Designing a minibinder against a Longimicrobium lipocalin

The target is a lipocalin family protein from Longimicrobium sp., or possibly one domain of it. Its binding site spans several strands and adjoining loops, mixing hydrophobic and charged side chains.

Target sequence: MLRGRFLIAMLIALAATLAGCGDPAGSDGITGEYTLRTVNGTAVPATLDPMTSIQAGSLELRRGGRFSFTIESSVPGSGPIPDRRVTTEEGTYTSSGSTISLFYEDVDANAVPVTGVVSGNTLTLAMPFGGAWVFVR

The starting binder has 71 residues, forming three helices and a short strand: DELLEKLYKIFIDFNKEVDKIGKDEKEKRKELLAKLKKALKEVFKPNPSLAKTLKQYTEKFRFFFFASPLQ

This is the structural model for those sequences.
């Protein structure tokens, strides 16, 4: 009897915690603003591929399970000199242990989430188009 | 490389189209993204063994899809 009521209260509290974010975000204290330091082990500015160089970046993880992501890049342009461009994306994230998943708020319902690992002040994303991107707060 | 030149052209052409639409115009963005995915499939059609490479470029272009000019 008492054990059943304890489990129900524990499950209700856990469900309320998970309703927006999955694992409780506060347990690891991962929120904050992370600055991009390396792409595939190379300090930014770093060449990602023959078309793209990454100049700078930031990732903000907010309480409530939302993120903001900003990348400055050099990409092909109309002229002979590459264009400097800024990508800004927002969305939601979930976490489970040290693992995080970023779900971009975009027009493609079939988009694959970006996954990563948080270890202390270091956040490493596994980008689907190539490589480990290491952010530090 | 002929494949790389085609990828350069797709990226440039679609960024020009992205620059013409606002971030709030979600339906136009969906249509443009669908056109991008179709263009990429056509470029890789002669090389079906490069399916993993097609997926990687599709994700990359989607990721950088709405980049704004900095300078």
């Amino acid at each position: 009897m008492l054990r059943g009521r304890f489990l129900i209260a524990m499950l209700i509290a856990l469900a309320a915690t998970l309703a927006g974010c999955g694992d409780p975000a506060g347990s690891d204290g991962i929120t904050g603003e992370y600055t991009l330091r390396t792409v595939n082990g190379t300090a930014v500015p770093a060449t990602l591929d023959p078309m793209t160089s990454i100049q700078a970046g930031s990732l903000e993880l907010r309480r409530g399970g939302r993120f903001s992501f900003t990348i400055e890049s050099s990409v092909p342009g109309s002229g002979p000199i590459p264009d400097r461009r800024v990508t800004t994306e927002e969305g939601t994230y979930t976490s489970s242990g040290s693992t995080i998943s970023l779900f971009y708020e975009d027009v493609d319902a079939n988009a694959v989430p970006v996954t990563g690992v948080v270890s202390g002040n270091t956040l490493t994303l596994a980008m689907p188009f190539g490589g480990a991107w290491v952010f530090v707060r | 490389d002929e494949l790389l030149e085609k990828l350069y052209k797709i990226f440039i052409d679609f960024n020009k189209e992205v620059d013409k639409i606002g971030k709030d115009e979600k339906e136009k963005r969906k249509e443009l993204l669908a056109k991008l995915k179709k263009a990429l499939k056509e470029v890789f059609k002669p090389n079906p063994s490069l399916a993993k490479t097609l997926k990687q470029y599709t994700e990359k272009f989607r990721f950088f899809f709405f980049a704004s000019p900095l300078q």

Every structure and binding effect described here is computed, not measured. Each step mutates the working design, the best binder so far, and mutations carry forward only if they improve it.

Is the N15D variant predicted to be a poorer binder than the starting design? Yes, much poorer. Asn15, in the binder's first helix, rests against the target's Arg85. Aspartate might seem a natural partner for arginine, but the variant has no reliable pose, and the old contact does not explain the loss.

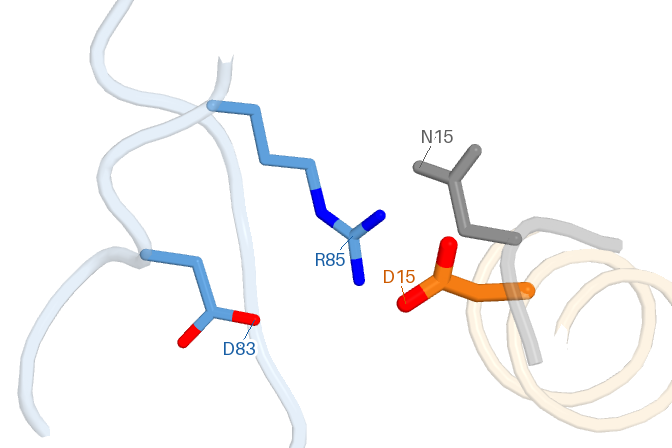
N15D overlaid on the earlier pose near target Asp83 and Arg85, with the old side chain gray, the new orange and target residues blue. Here and below, any dashes link polar atoms that lie close in one sampled model; the discussion ignores those that don't recur across predictions.

Does Y8I/S68H/P69Q weaken the modelled interaction? Yes, it does. The binder's Tyr8 hydrogen-bonds to the backbone of target Pro50 and touches Met51 and Pro76. In the binder's strand, Ser68 pairs with target Val86 and Pro69 meets Arg85. The new arrangement is uncertain, and no single mutation can be blamed.

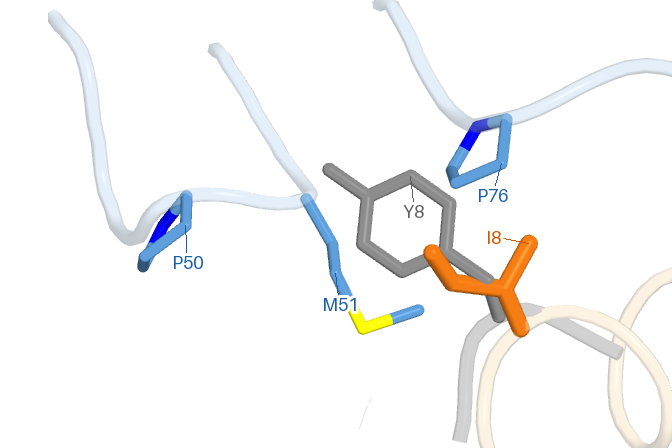
Y8I overlaid on the earlier pose, with target Pro50, Met51 and Pro76.

What's the likely effect of L70E? A large loss in predicted binding. Leu70, just past the binder's strand, lies against target Glu72, Arg84 and Val86, with a backbone hydrogen bond to Arg84. Glutamate yields no dependable pose, perhaps because it gives up hydrophobic packing and brings negative charge near Glu72.

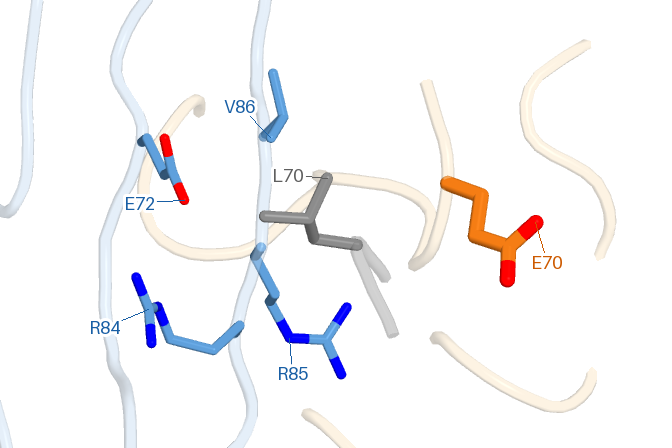
L70E with target Glu72, Arg84, Arg85 and Val86.

After Y8F, is the binder expected to attach better? No, far less well, and its placement is unclear. Phenylalanine keeps the ring but lacks the hydroxyl, so the bond to target Pro50 may matter in this design, though other surroundings could make it dispensable.

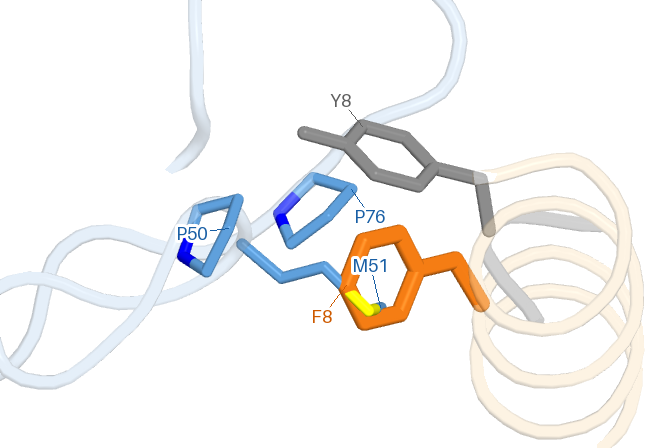
Y8F overlaid on the earlier pose, with target Pro50, Met51 and Pro76.

Is the E59M variant a poorer binder in the prediction? Yes, by a wide margin. Glu59, in the binder's third helix, leans on target Pro128. Methionine removes a charge and leaves no well-defined complex, which that modest contact does not explain.

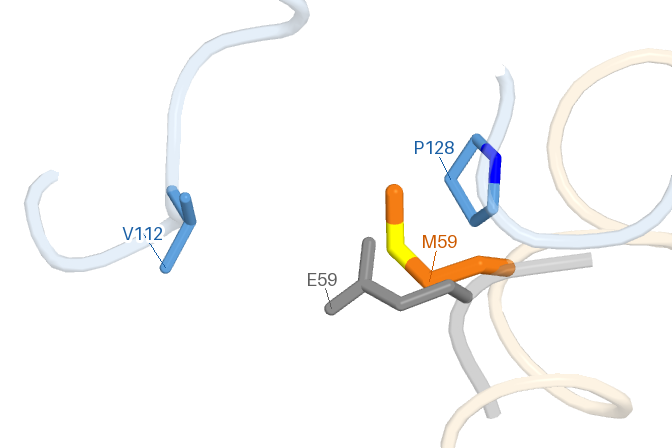
E59M with target Val112 and Pro128.

Is L33Y/K60F/Q71E predicted to weaken the interaction? Yes, it weakens it. The binder's Leu33 touches target Asp108, and its Gln71 grazes Arg84. Its Lys60 forms a salt bridge with target Asp49, hydrogen-bonds to Thr52 and lies along Phe129. Phenylalanine can make neither polar bond, a plausible cost, but three changes and an unresolved pose leave the cause open.

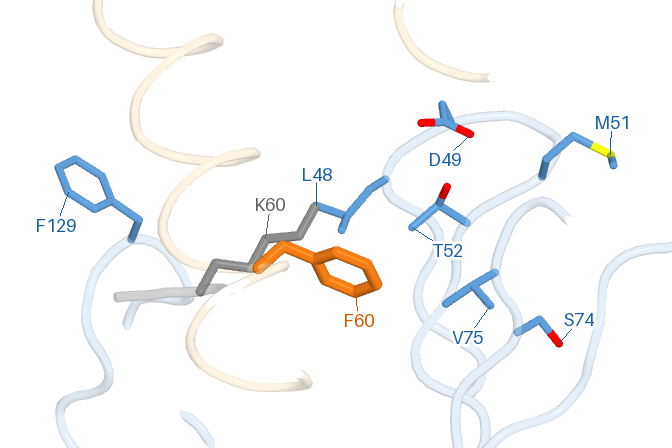
K60F with target residues including Asp49, Thr52 and Phe129.

What is P69W likely to do? It is predicted to reduce binding. The binder's Pro69 sits against target Arg85. Tryptophan adds bulk and frees the backbone, either of which might disturb the short strand, but its position cannot be established.

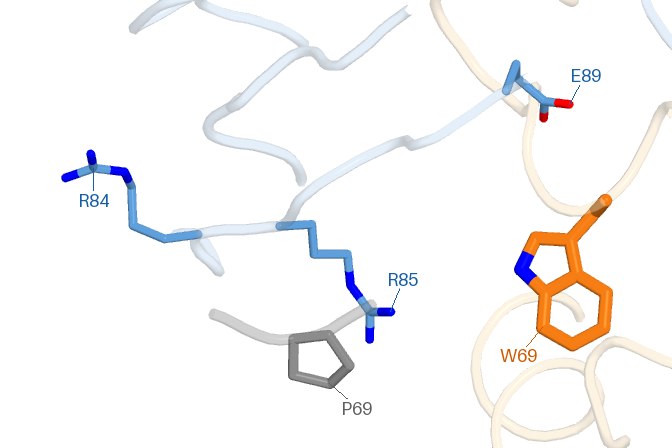
P69W overlaid on the earlier pose, with target Arg84, Arg85 and Glu89.

Should the binder attach better after K26S? No, it is predicted to attach less well. Lys26, in the binder's second helix, has no lasting contact with the target, and the variant has no trustworthy pose. The contacts offer no explanation.

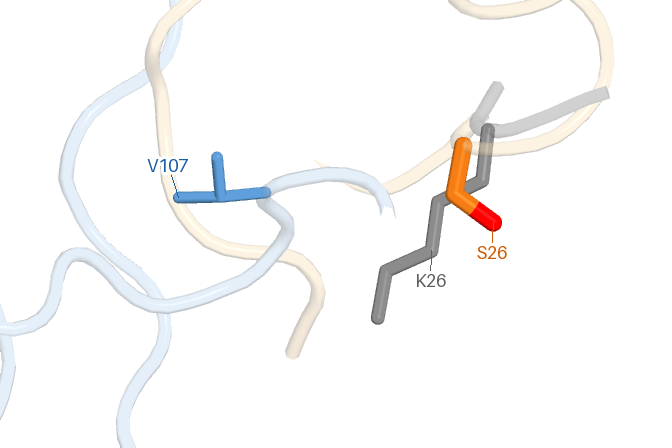
K26S near target Val107.

Is the A67S variant computed to be a poorer binder? No, a better one. In the binder's strand, Ala67 touches target Arg85 and Thr87 and makes a backbone hydrogen bond to Arg85. Serine keeps that bond and the Thr87 contact while adding a second bond to Arg85, so its small hydroxyl probably helps anchor the strand. The binder's Lys26 also reaches target Val107, and its Glu59 reaches Phe129. A67S joins the working design.

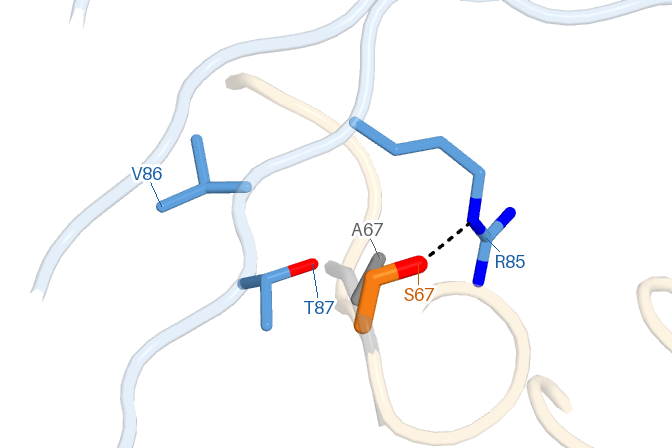
A67S with target Arg85, Val86 and Thr87.

Does F66N weaken the predicted interaction? Yes, severely. Phe66 ends the binder's third helix and makes no persistent target contact. With asparagine there, this design has no convincing pose, and the contacts do not show why.

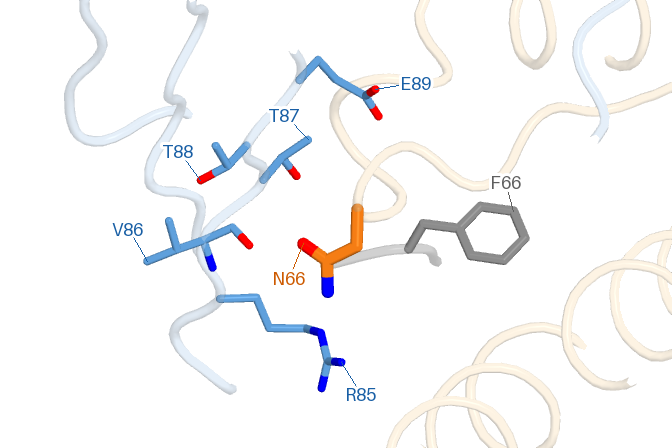
F66N overlaid on the earlier pose, with target Arg85 through Glu89.

What's the likely effect of L33R/Y57F/F63L? A steep drop in computed binding, with no clear pose. The binder's Leu33 meets target Asp108, its Tyr57 meets Met51, and its Phe63 nestles against Phe69, Met127 and Phe129. Leucine may fill that hydrophobic patch less well, but its effect is not isolated.

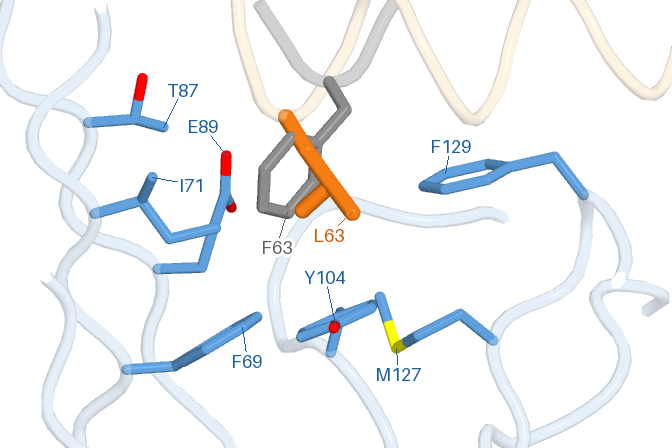
F63L with target residues including Phe69, Met127 and Phe129.

Is attachment expected to improve with K60V? No, it becomes far weaker, and the pose is uncertain. Valine cannot reproduce the salt bridge from the binder's Lys60 to target Asp49, and may be too short to reach Phe129. Together with the earlier phenylalanine variant, this suggests a need for a long, positive side chain.

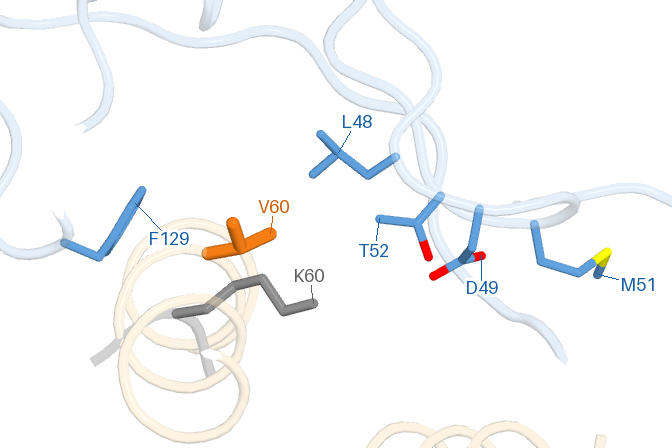
K60V with target residues including Asp49, Thr52 and Phe129.

Is the Y8R/Y57F/F66N variant predicted to be a poorer binder? No, it binds better in the model. The binder's Arg8 keeps only the contact with target Pro76, so the Pro50 hydrogen bond is not essential here. Its Phe57 touches target Met51 as tyrosine did, and its Asn66 gains a hydrogen bond to target Glu89. Meanwhile, binder Lys26 and Phe61 lose target Val107 and Met51, respectively. An amide suits a carboxylate, yet F66N alone fared badly, so the gain belongs to the combination. All three mutations carry forward.

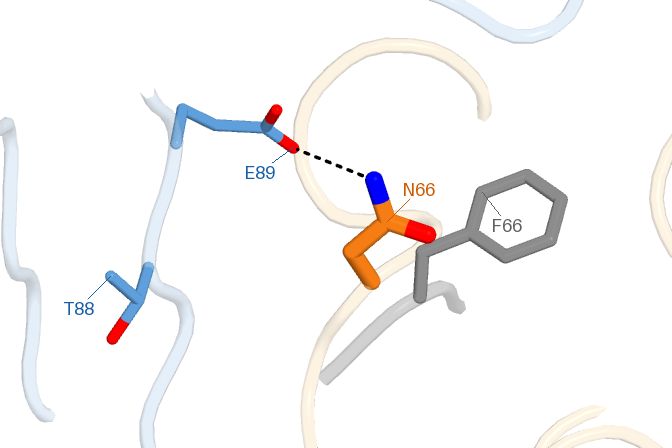
F66N with target Thr88 and Glu89.

Does the reversion S67A weaken the modelled interaction? Yes, it does. Alanine retains the backbone bond to target Arg85 and the packing on Arg85 and Thr87, but loses serine's extra hydrogen bond. The binder's Phe65 also leaves target Val107. The hydroxyl thus appears useful in two backgrounds, and serine stays.

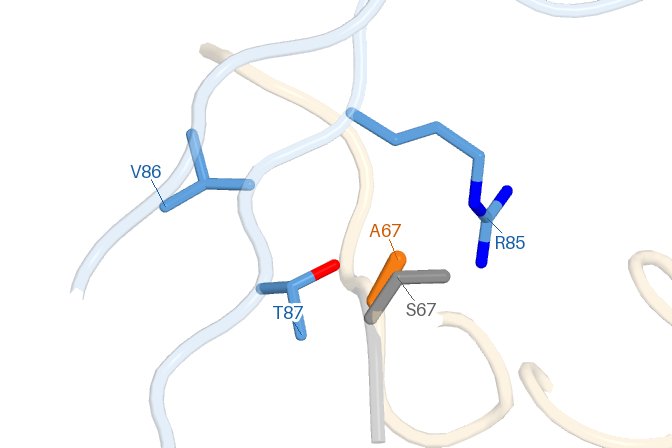
S67A with target Arg85, Val86 and Thr87.

What is R62K likely to do? It is predicted to bring a large gain in binding. Arg62, in the binder's third helix, forms a salt bridge with target Asp106. Lysine bridges both Asp106 and Asp108 and touches Val107, suggesting that its slimmer tip fits this acidic stretch better. The binder's Asn15 gains a hydrogen bond to target Arg85, and its Phe63 trades target Tyr104 for Ile71 and Thr87. R62K is kept.

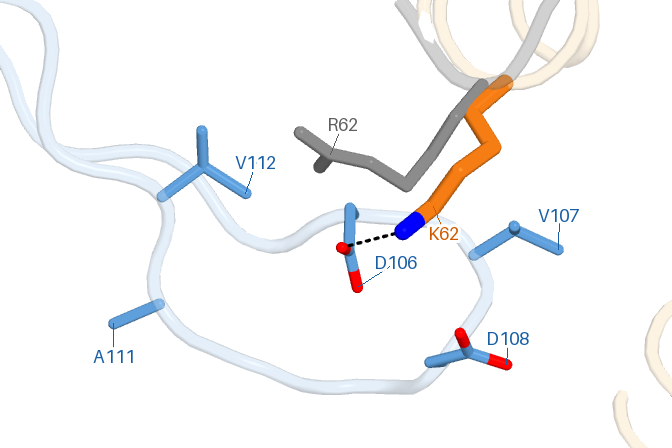
R62K with target residues including Asp106, Val107 and Asp108.

After I10V/N15F/S68E, is the binder expected to attach better? No, less well. Binder position 10 stays clear of the target, and Glu68 preserves the backbone pairing with target Val86. The binder's Phe15 touches target Val75 and Arg85 but loses asparagine's hydrogen bond. Among other shifts, the salt bridge from binder Lys37 to target Asp108 disappears. These polar losses may outweigh the new packing, though the mutations cannot be judged separately.

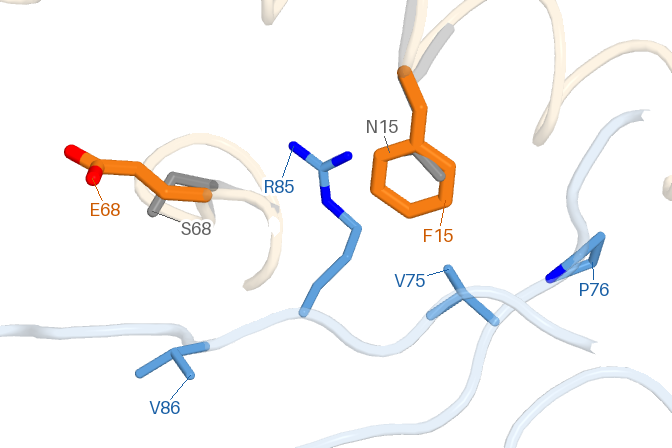
N15F and S68E with target Val75, Pro76, Arg85 and Val86.

The best design overall carries Y8R/Y57F/R62K/F66N/A67S and is predicted, with a confidently placed interface, to bind far better than the start: DELLEKLRKIFIDFNKEVDKIGKDEKEKRKELLAKLKKALKEVFKPNPSLAKTLKQFTEKFKFFFNSSPLQ

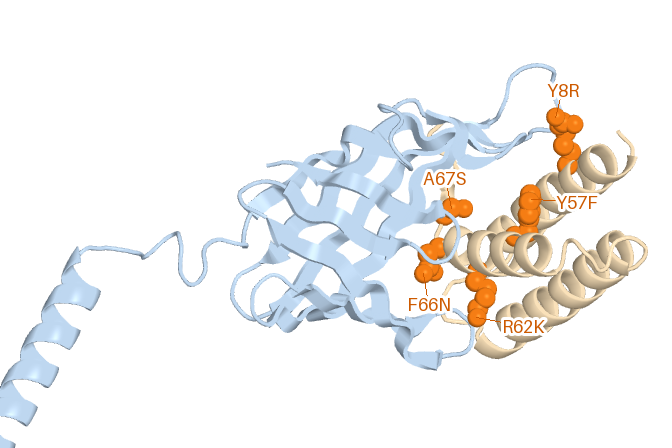
The final complex, with the target pale blue, the binder pale orange and side chains that differ from the start as orange spheres.

The predictions favor a short binder strand paired with the target's backbone, with serine at 67 bonding to target Arg85 and leucine at 70 covering target Val86. Binder Asn15 and Asp19 also engage Arg85. They favor lysines at binder positions 60 and 62, the first facing target Asp49 and the second Asp106 and Asp108, supported by binder Lys37. Aromatic rings supply the hydrophobic contacts: binder Phe11 and Phe57 on target Met51, Phe63 on Phe69 and Phe129, and Phe64 on Val75. Binder Arg8, Phe57 and Asn66 are supported only as a set.

The predictions disfavor hydrophobic replacements at binder positions 59 and 60, acids at 15 and 70, and tryptophan at 69. They also caution against assuming that a residue without target contacts is free to change.